Designing a nanobody against a sponge fibronectin type-III domain

The target is a fibronectin type-III domain-containing protein from the sponge Geodia barretti, and the sequence used here may be just one domain of it.

Target sequence: MFVSGIVTNIRLSSCNVLLWDTPRDGGKCISEYKVRLYNGRTYGSSDQRSIVSVRGRNMTINWIPSTGTVSINVRAKNGVGLAKAWSSTFHLLSEALSCDITEGLAANSTL

The binder is a nanobody of 113 residues. Both chains are numbered sequentially, so positions do not follow an antibody numbering scheme.

Starting nanobody: DVQLVESGGGLVQPGGSLRLSCAASESISSDNVEAWYRQGPGEQRELVAVITGRGKPAYADSVKGRFTISRDNAKNMVYLLMSNLRPEDTAVYYCNRNSQYPWGQGTQVTVSS

The two are predicted to dock like this:
Amino acid sequence: MFVSGIVTNIRLSSCNVLLWDTPRDGGKCISEYKVRLYNGRTYGSSDQRSIVSVRGRNMTINWIPSTGTVSINVRAKNGVGLAKAWSSTFHLLSEALSCDITEGLAANSTL
Amino acid sequence: DVQLVESGGGLVQPGGSLRLSCAASESISSDNVEAWYRQGPGEQRELVAVITGRGKPAYADSVKGRFTISRDNAKNMVYLLMSNLRPEDTAVYYCNRNSQYPWGQGTQVTVSS
């Protein structure tokens, strides 16, 4: 029995829903995923972001640390423990997450 | 597997324009966020622009109003139209998706008089 594999293929399945591929489970079911969101390139002790746990392979982003570049990593956990590493960093610009702009009057729908 | 090939770079005077292209070797999910990055001399790679699978663009503050990202899903192409170029835009430009692909060679953009 081993820890799960490293999460891959982080993507955006709607305006604010993260989605990723299920890694190998290491011989035990994956119980949850840890997701971290932060600004800048390096997650640091001075960051005020929380690590969020979710049970499925997706997560709705309903809060971001600040405007600008947002960095996201995902890490699986099974009964043995956490995967050996976080995923590669998925980068976004915070404006890409706005559902209201995509669905609102200022979006491409007025043209 | 999937290879990303950047092109369209070159030498341009300040105020000039260039259009960068990114060709993917295979069809890719519309869930993917396509992105352009750049890396100046001695600097770390920075995110410049993204476009979602729904076609919503977003830009770093340093390039807003000057750069336009677009995608052509039928051709598996991503473009970066750069206008009103400045010397500080000098960098190697890369496209990438979800950090899944190896970084390509990039395309050099040099803005100099």
């Amino acid at each position: 029995m081993f820890v799960s594999g490293i999460v891959t293929n982080i993507r955006l399945s709607s305006c604010n829903v993260l989605l990723w591929d299920t890694p190998r489970d290491g011989g035990k079911c994956i119980s949850e995923y840890k997701v971290r969101l932060y600004n800048g390139r390096t997650y640091g002790s001075s960051d005020q972001r929380s690590i969020v746990s979710v049970r499925g392979r997706n997560m709705t982003i309903n809060w971001i640390p600040s405007t600008g570049t947002v960095s996201i990593n995902v890490r699986a956990k099974n009964g043995v423990g956490l995967a050996k590493a976080w995923s590669s960093t998925f980068h976004l610009l915070s404006e890409a997450l706005s559902c209201d702009i995509t669905e609102g009057l200022a979006a491409n729908s007025t043209l | 597997d999937v290879q990303l090939v950047e092109s369209g770079g070159g030498l341009v005077q300040p105020g000039g324009s260039l259009r960068l292209s990114c060709a993917a070797s295979e069809s890719i999910s519309s869930d993917n966020v396509e992105a352009w990055y750049r890396q100046g001399p001695g600097e770390q790679r920075e995110l410049v622009a993204v476009i979602t699978g729904r076609g919503k663009p977003a830009y770093a503050d340093s390039v807003k109003g000057r750069f336009t990202i677009s995608r052509d899903n039928a051709k598996n192409m991503v473009y970066l139209l750069m206008s009103n170029l400045r010397p500080e835009d000098t960098a190697v430009y890369y496209c990438n998706r979800n950090s899944q692909y190896p970084w390509g060679q990039g395309t050099q953009v040099t803005v100099s008089s």

The site takes in the target's loop from Asn9 to Ser13, its strand from Phe90 to Leu93, and the helical stretch carrying Glu95 and Ala96. The starting nanobody meets it with all three CDR loops and part of its framework. All structures and outcomes here come from a structural model, so they are plausible predictions that no experiment has checked. Each mutant is made from the running best and compared with it.

D31N, in CDR1, gives a far poorer predicted binder. The nanobody's Asp31 forms a salt bridge with the target's Arg11, while its backbone hydrogen-bonds to that of the target's Leu12. Asparagine has nearly the same shape but no charge, and with it the model finds no convincing way to dock the nanobody. The charge pairing is probably what is missed.

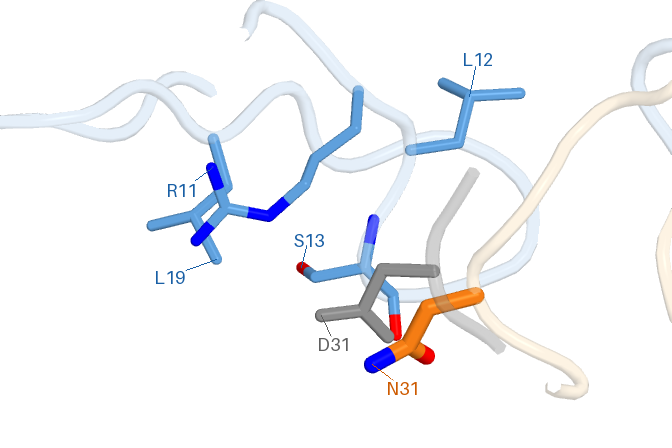
D31N beside the target's Arg11, Leu12 and Ser13, with the old side chain gray, the new one orange and target residues blue. In every panel, a dashed line is a polar contact in that particular model; a bond that most other predictions lack is treated as absent in the text.

With V50Y, in CDR2, predicted affinity decreases sharply. Val50 rests against the target's Leu93, a match between two compact hydrophobic side chains. The tyrosine mutant has no reliable bound pose, which suggests that this spot lacks room for a large ring.

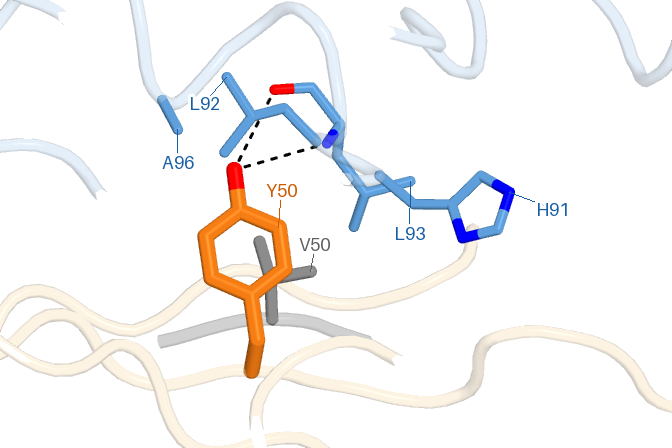
V50Y with the target's His91, Leu92, Leu93 and Ala96.

R54Q, also in CDR2, makes a better predicted binder. Arg54 lies against the target's Ser14, and glutamine keeps that contact while dropping the positive charge. A neutral polar side chain is a reasonable neighbor for serine, but the contacts do not explain the gain. This mutant becomes the running best.

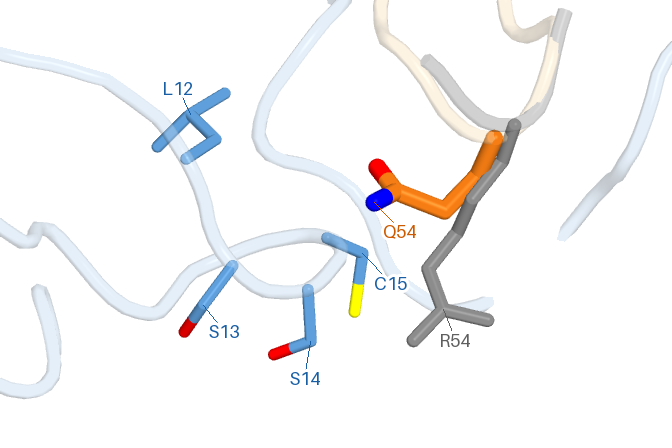
R54Q near the target's Ser13, Ser14 and Cys15.

Predicted affinity decreases steeply with N98H, in CDR3. Asn98 sits against the target's Phe90 and, in the running best, hydrogen-bonds to the backbone of the target's His91. Histidine can also make hydrogen bonds, yet no dependable complex emerges. Its ring may fit poorly so close to the target's strand.

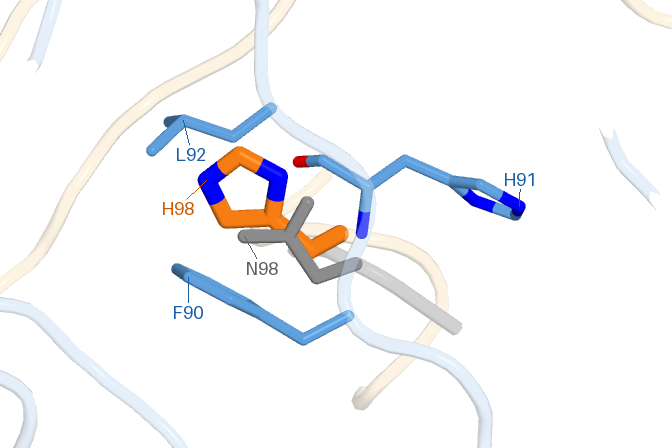
N98H beside the target's Phe90, His91 and Leu92.

Q54N yields a poorer predicted binder. Asparagine carries the same amide as glutamine on a chain one carbon shorter, and the contact with the target's Ser14 disappears without a replacement. The shorter reach is a possible cause, and Gln54 stays.

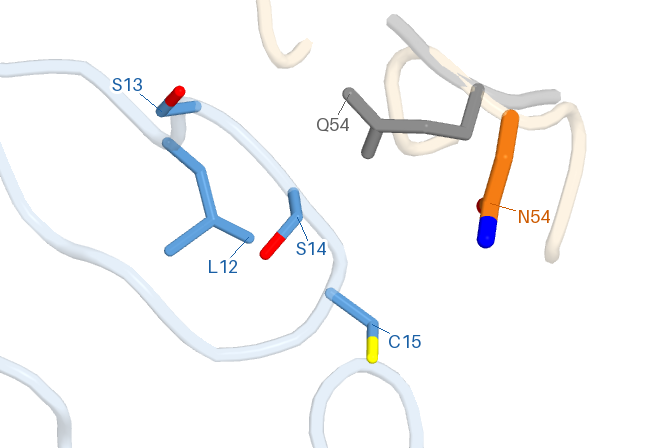
Q54N near the target's Ser13, Ser14 and Cys15.

When A58G is made in CDR2, predicted affinity decreases. Ala58 nestles against the target's Leu93, Glu95 and Ala96, whereas glycine only grazes them. The backbone of the nanobody's Tyr59 gains a hydrogen bond to the target's Glu95, but this apparently does not make up for the missing methyl group. Even a very small side chain can fill useful space.

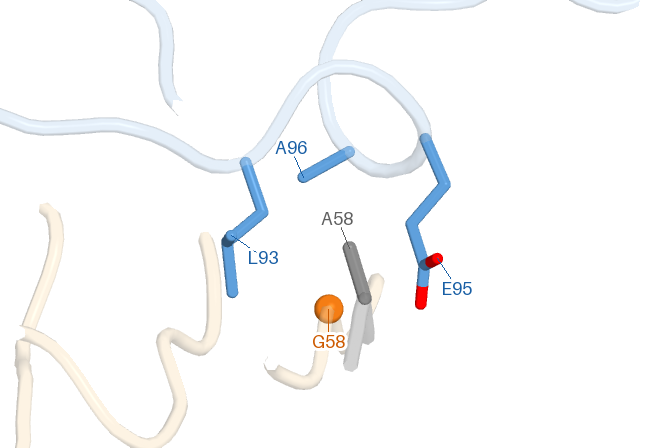
A58G with the target's Leu93, Glu95 and Ala96.

E34D, in CDR1, increases predicted affinity. Neither glutamate nor aspartate makes lasting contact with the target here, and the changes appear in CDR3. Asn98 gains contact with the target's Arg11 and gives up its hydrogen bond to the backbone of the target's His91. The nanobody's Ser99 now makes that bond and also leans on the target's Phe90. The shorter acid may let CDR3 settle differently. Asp34 joins Gln54 in the running best.

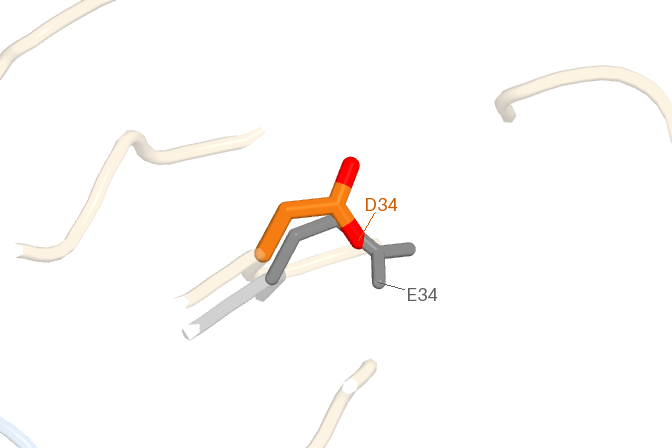
E34D, with no target residue close enough to be drawn.

N32D, another CDR1 mutation, produces a better predicted binder. Both side chains only brush the target's Leu12, and the nanobody's Gln100 loses its contact and backbone hydrogen bond with the target's Asn9. The contacts therefore offer no explanation. The added negative charge might suit the nearby target Arg11, although no new salt bridge appears. Asp32 is carried forward.

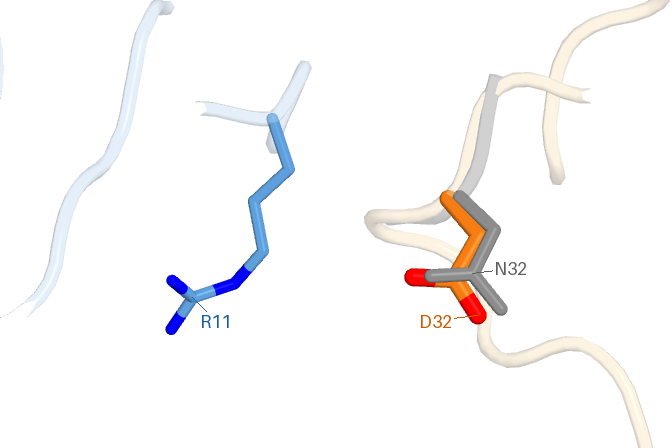
N32D near the target's Arg11.

The N98I mutant is a much poorer predicted binder. Asn98 now touches both Arg11 and Phe90 of the target, and with isoleucine the model cannot place the nanobody with confidence. A hydrophobic residue might seem a good partner for phenylalanine, but this one is branched close to the backbone and has no polar group. Size alone is probably not the whole requirement.

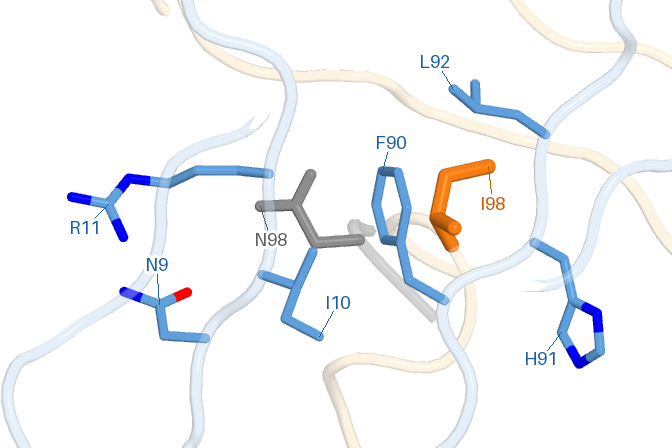
N98I laid onto the earlier design's pose, with the target's Asn9, Arg11, Phe90 and His91.

G55L, in CDR2, brings a large decrease in predicted affinity. Gly55 has only a glancing contact with the target's Asn108, while leucine reaches the target's Cys15. Elsewhere, the nanobody's Asn98 gains a hydrogen bond to the target's Asn9 but leaves Phe90, and its Val33 leaves the target's Leu92. The new side chain seems to shift the binder at the cost of these hydrophobic contacts.

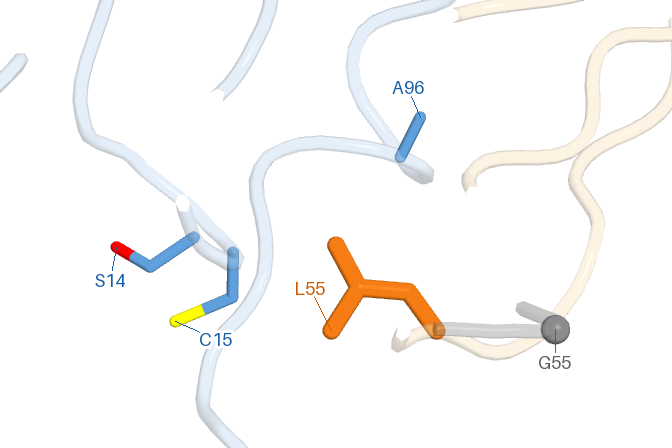
G55L with the target's Ser14, Cys15 and Ala96.

Q54R leaves predicted affinity about the same. By this stage Gln54 has no consistent contact with the target, and restoring arginine brings back the contact with the target's Ser14 to no clear benefit. Glutamine's earlier advantage may depend on the surrounding sequence, which now includes Asp32 and Asp34. The running best keeps Gln54.

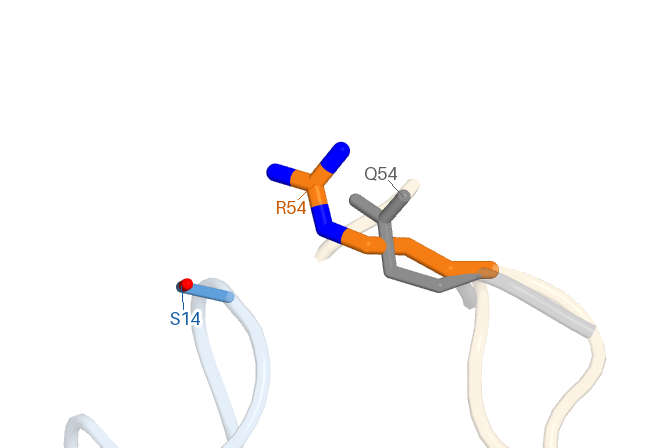
Q54R beside the target's Ser14.

With G55R, the nanobody is a poorer predicted binder. Arginine finds no stable partner in place of glycine's light touch on the target's Asn108. The nanobody's Gln100 regains its contact and backbone hydrogen bond with the target's Asn9, but Asn98 again parts from the target's Phe90. Two chemically different side chains have this same effect, hinting that the loop needs glycine's small size or backbone freedom.

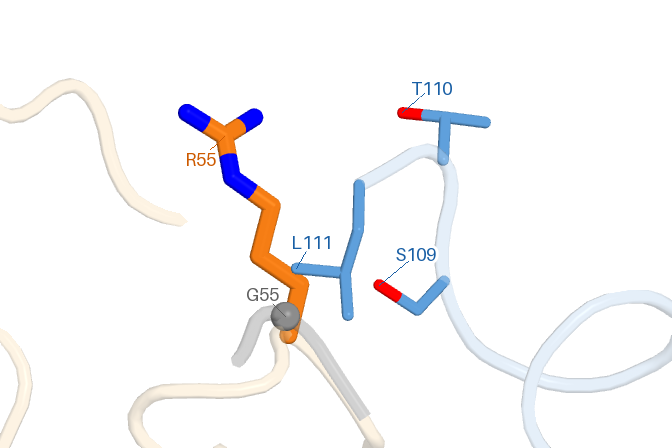
G55R near the target's Ser109, Thr110 and Leu111.

Predicted affinity decreases with D31Y. Tyrosine keeps the backbone hydrogen bond to the target's Leu12, still touches Arg11 and Ser13, and spreads onto Leu12 and Leu19. What it cannot keep is the salt bridge with the target's Arg11, and the broader contact seems not to repay that loss. It may soften the blow compared with asparagine, though the two were tried in different backgrounds.

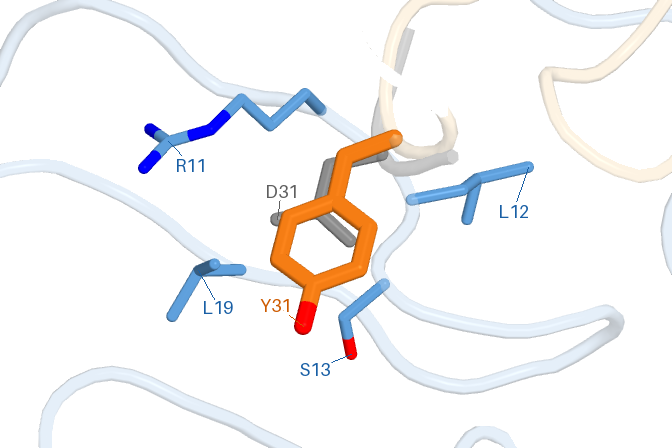
D31Y with the target's Arg11, Leu12, Ser13 and Leu19.

N98Y results in a far poorer predicted binder. In principle tyrosine could stack with the target's Phe90 or Arg11, the residues that Asn98 touches, but the mutant has no trustworthy docked arrangement. As with histidine, a ring is probably hard to accommodate here.

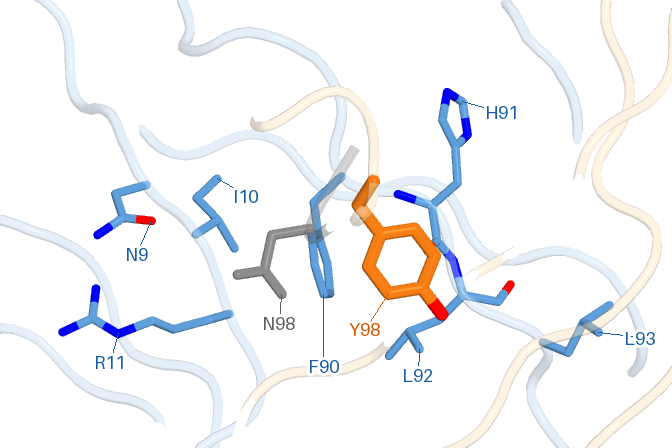
N98Y laid onto the earlier design's pose, with the target's Arg11, Phe90, His91 and Leu92.

For N98R, predicted affinity decreases heavily. Asparagine's contacts with the target's Arg11 and Phe90 give way to an uncertain pose. Arginine is long and would put a positive charge beside the target's own. Since aromatic, aliphatic and basic replacements all fare badly, the position appears to call for something both compact and polar.

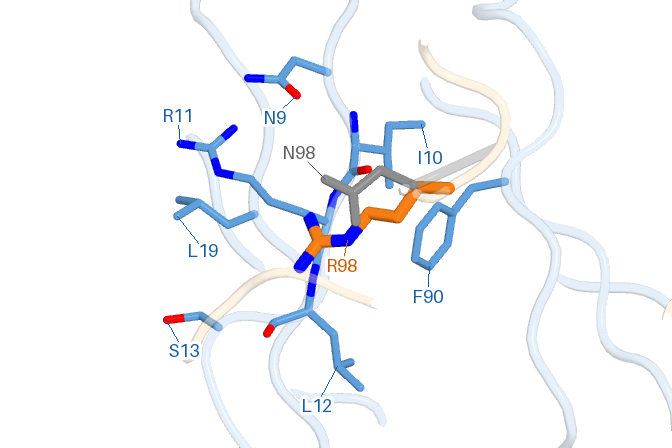
N98R laid onto the earlier design's pose, with the target's Arg11, Leu12, Leu19 and Phe90.

Y101G, in CDR3, makes little difference to predicted affinity. Neither tyrosine nor glycine holds a contact with the target, so removing the whole ring seems to cost the interface little. With no gain, Tyr101 is retained.

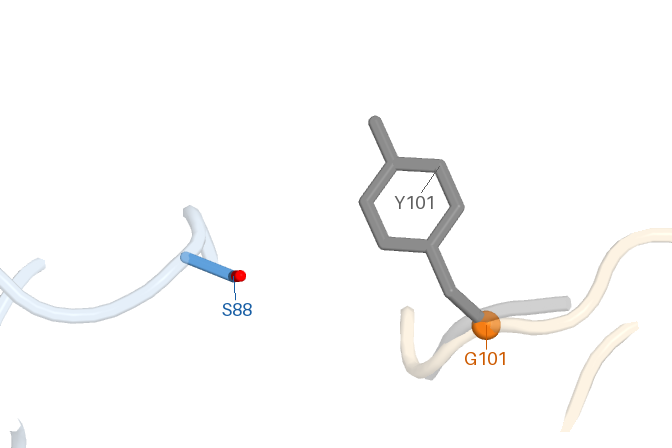
Y101G near the target's Ser88.

P57D, in CDR2, is neither a clearly better nor a clearly poorer predicted binder. Pro57 touches the target's Ala107, and aspartate loses that contact without making another. This contact probably contributes little, and the running best is unchanged.

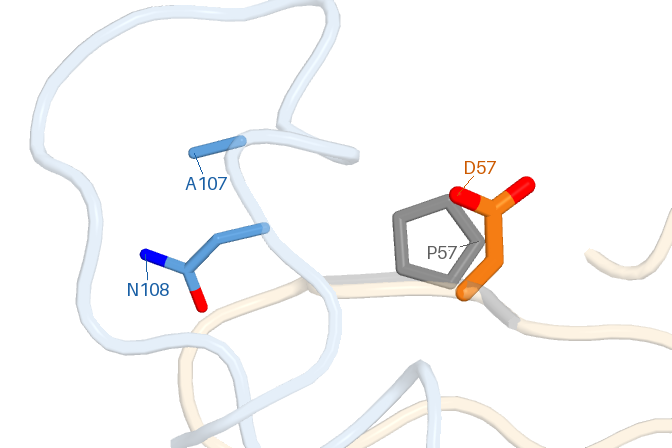
P57D beside the target's Ala107 and Asn108.

The best design overall carries N32D, E34D and R54Q. It is a far better predicted binder than the starting nanobody, although confidence in its modelled interface is only moderate.

Final nanobody: DVQLVESGGGLVQPGGSLRLSCAASESISSDDVDAWYRQGPGEQRELVAVITGQGKPAYADSVKGRFTISRDNAKNMVYLLMSNLRPEDTAVYYCNRNSQYPWGQGTQVTVSS

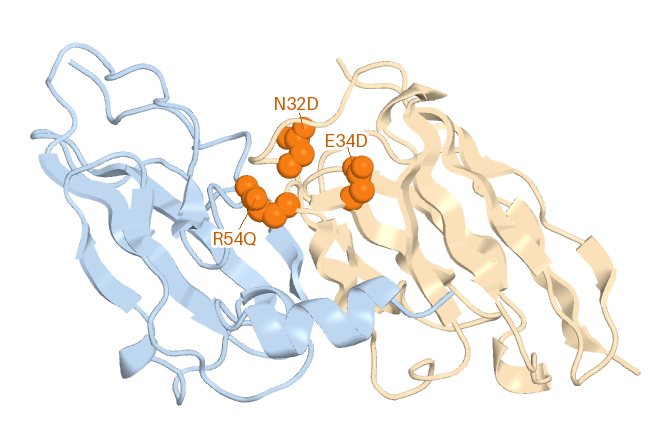
The whole final complex, with the target pale blue, the nanobody pale orange and the side chains that differ from the start as orange spheres.

Against this target, the predictions favor an acidic residue at binder position 31 to pair with the target's Arg11, and the compact, polar Asn98 against the target's Arg11 and Phe90. They favor small nonpolar side chains around the target's Leu93, with valine at binder position 50 and alanine at 58. The nanobody's Val33, Tyr37, Leu47 and Ser99 also cover the target's strand from Phe90 to Leu93, and its Lys64 forms a salt bridge with the target's Glu95, but none of these was mutated, so their preferences are untested.

Around these contacts, the predictions favor aspartate at binder positions 32 and 34, probably for indirect reasons, and glycine at 55. Position 54 does better with glutamine than asparagine and can accept arginine, while 57 and 101 each tolerate the one mutation tried. The changes to avoid are removing the charge at 31, adding bulk at 50 or 55, stripping the methyl group from 58, and putting a ring, a branched hydrophobic group or a long basic side chain at 98.